# Side-chain recognition between a minibinder and a Cohnella peptidase

The target was a putative papain-like cysteine peptidase from Cohnella, and its partner was a 64-residue minibinder.

Target sequence: MRLADIKGDYDGIFSLGWLCLTAIQLERNGLRPFAGPIDFVASYTLPDISRFLRNRGEGFMERGHLRFEHTFGGTHHLVKETAYNVISNHDFFAHQNDPVNLEMYAYVKTKYDRQRARLLERAANGKRLLFVRCGGTFDEVKELRDTLDEFVSHDYNLLHVSETSTKTLKETDWPLARVCSVELPGDHESVWNGNHDYWSYMLSDICYRELD

Starting binder sequence: MYKITDEQMKKFEKDLEKLKKKVKKALKSGGSDELKKAIAIFIAALMLYKFLYFQSKGFVFNDD

Here is the predicted structure of the unmutated complex.
Amino acid sequence: MRLADIKGDYDGIFSLGWLCLTAIQLERNGLRPFAGPIDFVASYTLPDISRFLRNRGEGFMERGHLRFEHTFGGTHHLVKETAYNVISNHDFFAHQNDPVNLEMYAYVKTKYDRQRARLLERAANGKRLLFVRCGGTFDEVKELRDTLDEFVSHDYNLLHVSETSTKTLKETDWPLARVCSVELPGDHESVWNGNHDYWSYMLSDICYRELD
Amino acid sequence: MYKITDEQMKKFEKDLEKLKKKVKKALKSGGSDELKKAIAIFIAALMLYKFLYFQSKGFVFNDD
Repeated sequence: MRLADIKGDYDGIFSLGWLCLTAIQLERNGLRPFAGPIDFVASYTLPDISRFLRNRGEGFMERGHLRFEHTFGGTHHLVKETAYNVISNHDFFAHQNDPVNLEMYAYVKTKYDRQRARLLERAANGKRLLFVRCGGTFDEVKELRDTLDEFVSHDYNLLHVSETSTKTLKETDWPLARVCSVELPGDHESVWNGNHDYWSYMLSDICYRELD
Repeated sequence: MYKITDEQMKKFEKDLEKLKKKVKKALKSGGSDELKKAIAIFIAALMLYKFLYFQSKGFVFNDD
């Protein structure tokens, strides 16, 4: 699919990672009316996100799956979620949580459960959903598409973004139904600062609307 | 409430350098799993650093 093929109205728009950048770009473009469960975790391994969707997020952020890794700058704990191999890096403030006890766990779990429930409800009842994923190989994105075909009851599209050595935005010709794949400049400065106009172009004429 | 002091910024940069050194060490002498873990922690820290920087400029993220 081309960028022109994914335009129009969606009653659900979700980041599938891999960093918070995807959620940031959706927010910057007015396309994040609510949070999803993948927005603010680091999701390194796309097959594990596909497995998250197949399992309907069962076990996600369960206390027995949380492992303390590091305290960044004295402010936040980085906590590995071992069921789906993500890192929680926005949830456990160092001044509120001991690394072993994670005293705010119940509050954090309630938040992720609410976000998961919203995703599942939109997947079952949404009329047209947009998923956005940065990263993943062709084969990994093919698996994600196959998973989304089973996960979504109605219509959806997948916008996939690869961060490559390209100097400009490049649409690809991936032979995957429902997938629009785009390459963006992948250098650190482009990813975090320079690509804003490319994201606005990709997301142009896409709108969130409650559909009757 | 999202003011990052110069002192806090120095702590963030120090910690990023510490994590970067762990990646370099794992690259030289670590196994594949040790290297993957070190990279994952460094990237998660860098991601958080970038998020905190955006937040310090007034960017607000909804969690609902």

The site comprised a strand surface around target H70 and F72, a largely nonpolar region around C20, F40 and W192, and a basic patch including K111, R114 and R118. The binder's first helix lay against the strands, its second crossed the nonpolar region, and its tail reached the basic patch. All structures and outcomes here were predicted by a model, and none was checked by experiment.

## Design 1: L48D

Binder L48, in the second helix, rested against target F72, H76 and N89. Its mutation to aspartate gave a far worse predicted binder. D48 formed a hydrogen bond with target H90 but lost H76, and the bond probably could not repay the cost of burying a charge. The starting binder remained the parent sequence.

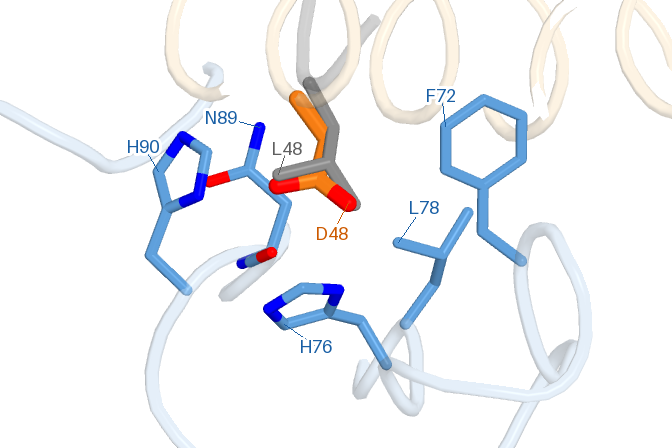
L48D beside target F72, H76, N89 and H90, with the old side chain gray, the new one orange and target residues blue. Throughout, dashed lines are the polar contacts of just the one model drawn; the text follows the consensus of the predictions, so the two can differ.

## Design 2: M47S

Binder M47, also in the second helix, reached target L19, C20, F40, V41, A42 and H90. Per the model, binding after M47S moved upward relative to the parent sequence. Serine touched only target L19 and W192, while binder I43 gained contact with target L19. Methionine may have crowded this region, so that a smaller residue let the helix settle. This design became the parent sequence.

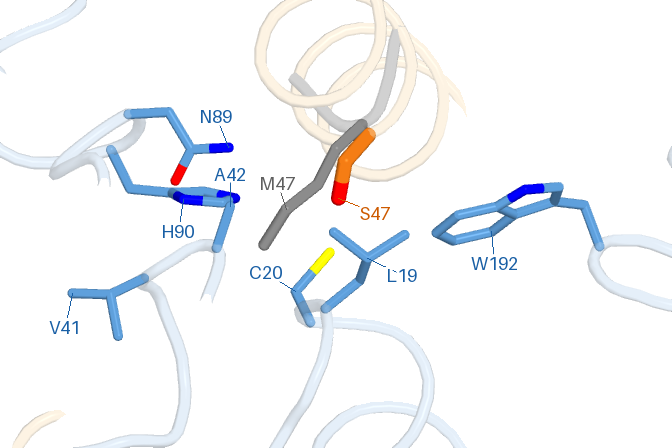
M47S among target L19, C20, A42, H90 and W192.

## Design 3: F51Y

One helical turn farther along, binder F51 lay against target C20, F40 and H90. Introducing F51Y produced no appreciable shift in predicted binding. Tyrosine lost C20 but kept F40 and H90, suggesting that the shared aromatic ring did the useful work. The mutation was not retained.

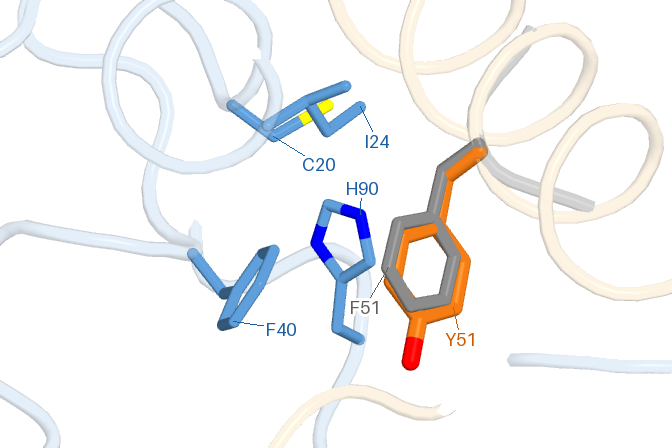
F51Y near target C20, I24, F40 and H90.

## Design 4: F54L

Late in the second helix, binder F54 contacted target I24 and R28. As a result of F54L, computed affinity was neither gained nor lost. Leucine kept only I24, where a smaller hydrophobic group apparently sufficed. The parent sequence kept F54.

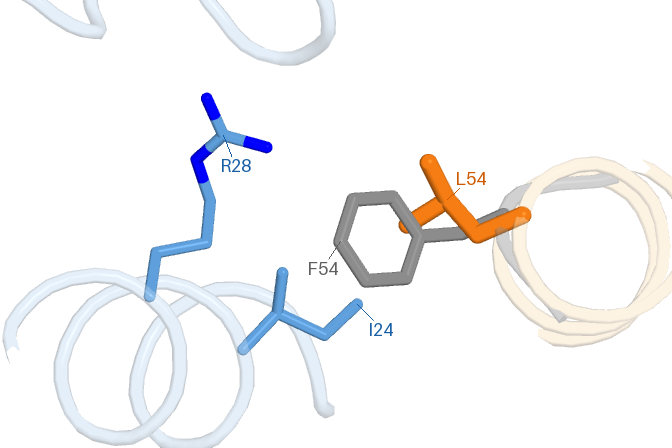
F54L beside target I24 and R28.

## Design 5: F12Y and I43L

Binder F12, in the first helix, covered target F72, G73 and T75, while I43, in the second, met target W18, L19 and Y44. Together, F12Y and I43L made essentially no change in modelled binding.

Hydrogen bonds appeared from Y12 to target T75, and from binder Q8 and S47 to the backbones of target G73 and C20, respectively. However, L43 retained only W18, and binder D64 lost its salt bridge to target R118. Gains and losses may have cancelled, and the pair was set aside.

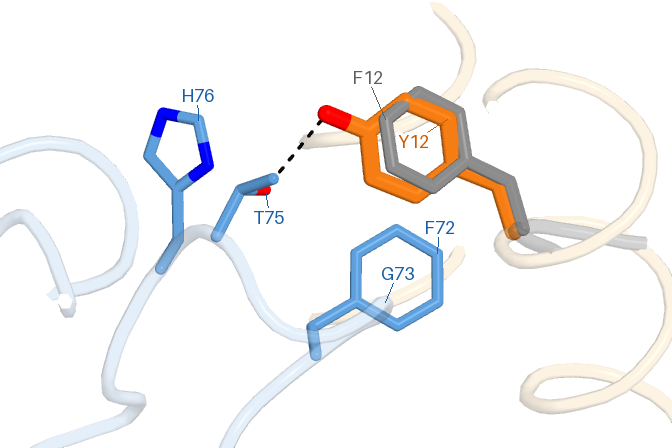
F12Y near target F72, G73, T75 and H76.

## Design 6: K50S

Binder K50, in the second helix, lay along target H188 and W192 and hydrogen-bonded to the histidine. After K50S, predicted binding moved downward relative to the parent sequence. Serine touched only W192, and the bridge from binder D64 to target R118 also disappeared. Lysine's reach or charge probably mattered here, and it was retained.

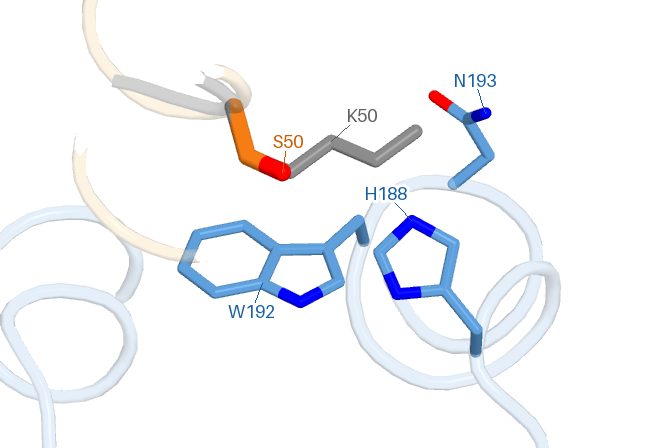
K50S beside target H188, W192 and N193.

## Design 7: D64E

The binder's terminal D64 formed salt bridges with target R114 and R118, while its backbone hydrogen-bonded to A35 and R118. Introducing D64E brought no real shift in computed binding. Glutamate preserved all but the R118 salt bridge, which therefore seemed dispensable. The parent sequence kept D64.

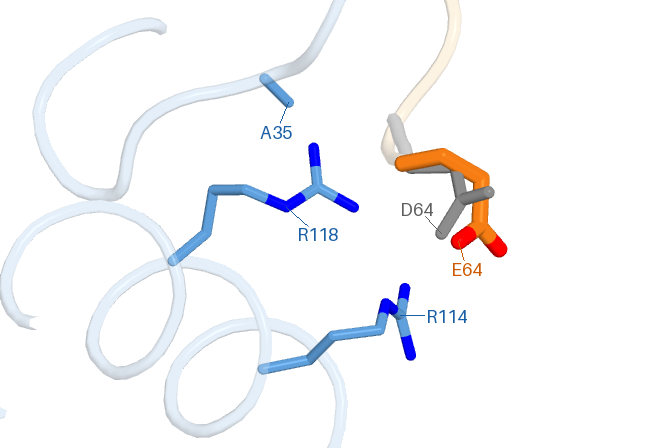
D64E near target A35, R114 and R118.

## Design 8: K11F

Binder K11, in the first helix, only grazed target G73. With K11F, predicted affinity was neither gained nor lost. Phenylalanine made the same glancing contact, presumably too peripheral for its chemistry to count, and was not adopted.

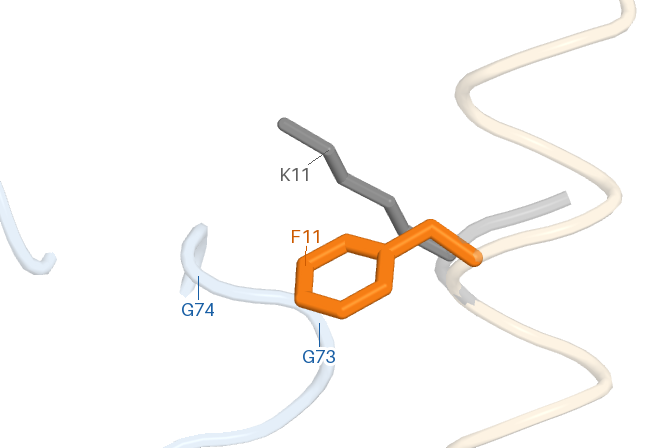
K11F near target G73 and G74.

## Design 9: F12Y and F59E

Binder F12 rested on target F72, G73 and T75, and F59, in the tail, leaned against target E27 and R28. Combining F12Y with F59E gave a better predicted binder.

E59 formed a salt bridge with target R28, and the hydrogen bonds from binder Y12 and Q8 to target T75 and G73 reappeared. Binder F51 gained target I24, and the backbone of binder N62 bonded to target E27. Meanwhile, binder F61 left target F40, and D64 lost its backbone bond to target R118. Charge pairing was a plausible explanation, although neither mutation was tested alone. Both entered the parent sequence.

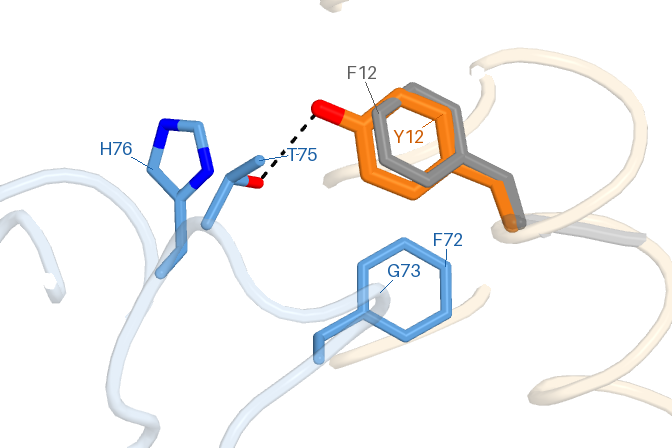
F12Y beside target F72, G73, T75 and H76.

## Design 10: F42L and F51Y

In the binder's second helix, F42 had no lasting contact with the target, whereas F51 now touched target C20, I24, F40 and H90. Per the model, binding after F42L and F51Y moved neither up nor down. L42 remained unengaged and Y51 gave up only I24, again suggesting that either ring served. Neither mutation was kept.

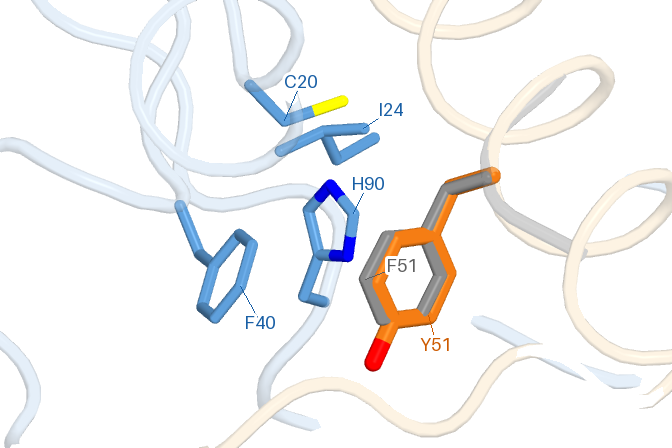
F51Y among target C20, I24, F40 and H90.

## Design 11: K37R and F51Y

Binder K37, early in the second helix, formed a salt bridge with target E69, while F51 met target C20, I24, F40 and H90. Introducing K37R and F51Y yielded no evident shift in predicted binding. Arginine kept the bridge but approached the like-charged target R67, and tyrosine again lost I24. Both apparently preserved the essential chemistry, and the parent sequence stood.

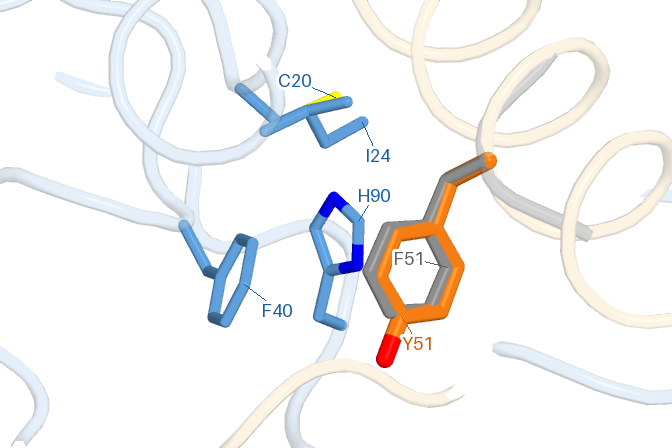
F51Y beside target C20, I24, F40 and H90.

## Design 12: Y12E and K50R

Binder Y12 covered target F72, G73 and T75, hydrogen-bonding to the last, while K50 now touched only target W192. As a result of Y12E and K50R, modelled affinity was neither gained nor lost.

E12 kept only F72. R50 added packing and a hydrogen bond with target H188, and binder D15 settled against target H70. The mutations may have offset each other, or each may have mattered little. Neither was carried forward.

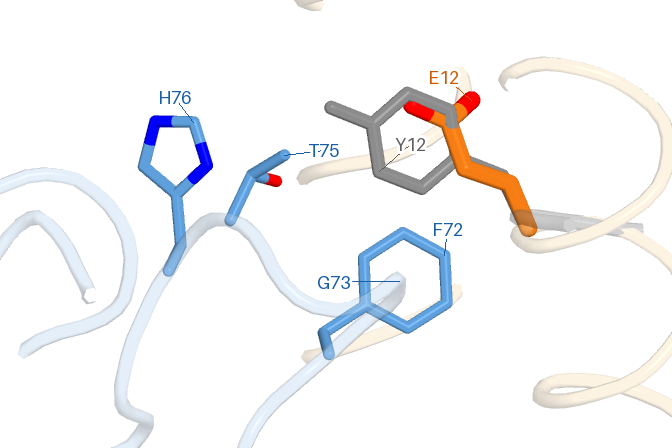
Y12E near target F72, G73, T75 and H76.

## Design 13: Y2F

Binder Y2, in the N-terminal loop, made no persistent target contact. Y2F left predicted binding essentially unchanged. Phenylalanine was equally unengaged, so the hydroxyl probably had no role at the interface. The parent sequence kept Y2.

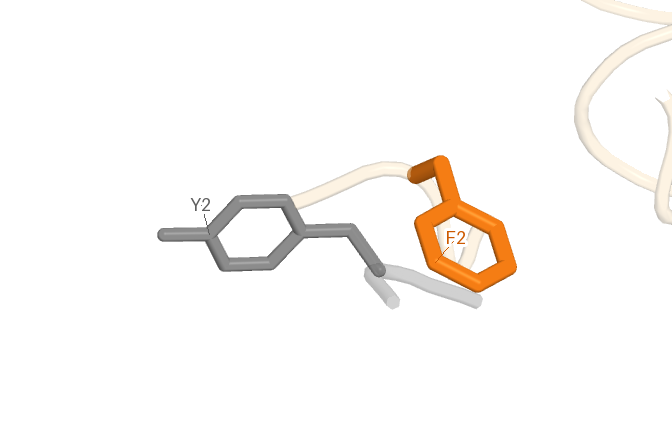
Y2F, with no target residue close enough to be drawn.

## Design 14: K37R

Binder K37, paired with target E69, was now mutated alone. Computed binding after K37R moved neither up nor down relative to the parent sequence. Arginine maintained the salt bridge despite nearby target R67, suggesting that either positive side chain would do. Lysine stayed.

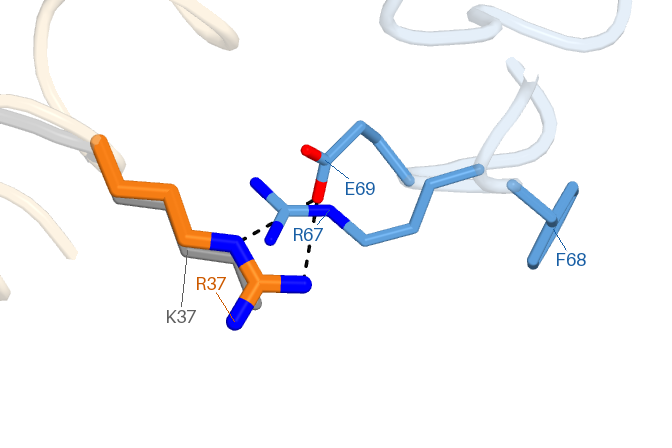
K37R beside target R67, F68 and E69.

## Design 15: Y12S

Binder Y12 spanned target F72, G73 and its hydrogen-bond partner T75. Introducing Y12S caused no appreciable shift in expected binding.

Serine touched only F72, and binder Q8 lost its bond to G73. However, binder Y2, Q8 and K11 gained contacts with target H76, T75 and G73, respectively. Either these compensated or the ring contributed little, which would point to F59E as the source of the gain in design 9. The parent sequence kept Y12.

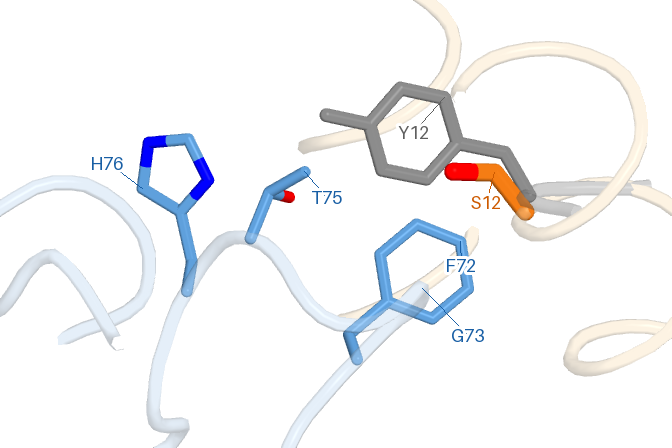
Y12S near target F72, G73, T75 and H76.

## Design 16: D63E

In the binder's tail, D63 formed a salt bridge with target K111 and a backbone hydrogen bond to Q115. Following D63E, predicted affinity was neither gained nor lost. Glutamate kept the backbone bond and exchanged the bridge for contact with target F40, perhaps an even trade. It was not adopted.

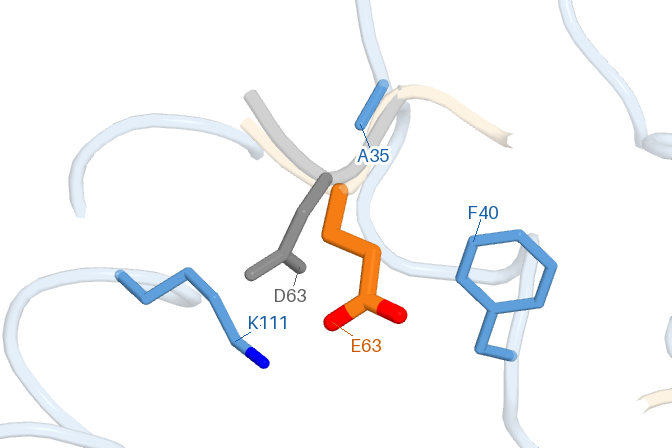
D63E near target A35, F40 and K111.

## What the predictions favored

Design 9 was the best overall, carrying F12Y, M47S and F59E. It was predicted to bind better than the starting binder, with a confidently modelled interface.

Final binder sequence: MYKITDEQMKKYEKDLEKLKKKVKKALKSGGSDELKKAIAIFIAALSLYKFLYFQSKGEVFNDD

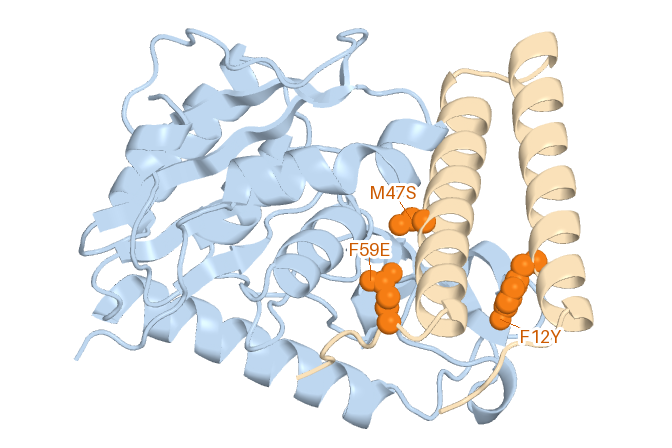
The final complex, with the target pale blue, the binder pale orange and the side chains that differ from the start as orange spheres.

The binder's second helix carried the core of the interface. There the predictions favored small serine over methionine at 47, hydrophobic leucine at 48, and a long, positive side chain at 50. They accepted lysine or arginine at 37, phenylalanine or tyrosine at 51, and phenylalanine or leucine at 54.

In the first helix, position 12 stayed against target F72 with very different side chains. In the tail, glutamate at 59, facing target R28, was favored in combination with Y12, and either acidic residue served at 63 and 64. The mutations to avoid, according to the model, were shortening binder K50 to serine and, above all, replacing L48 with aspartate.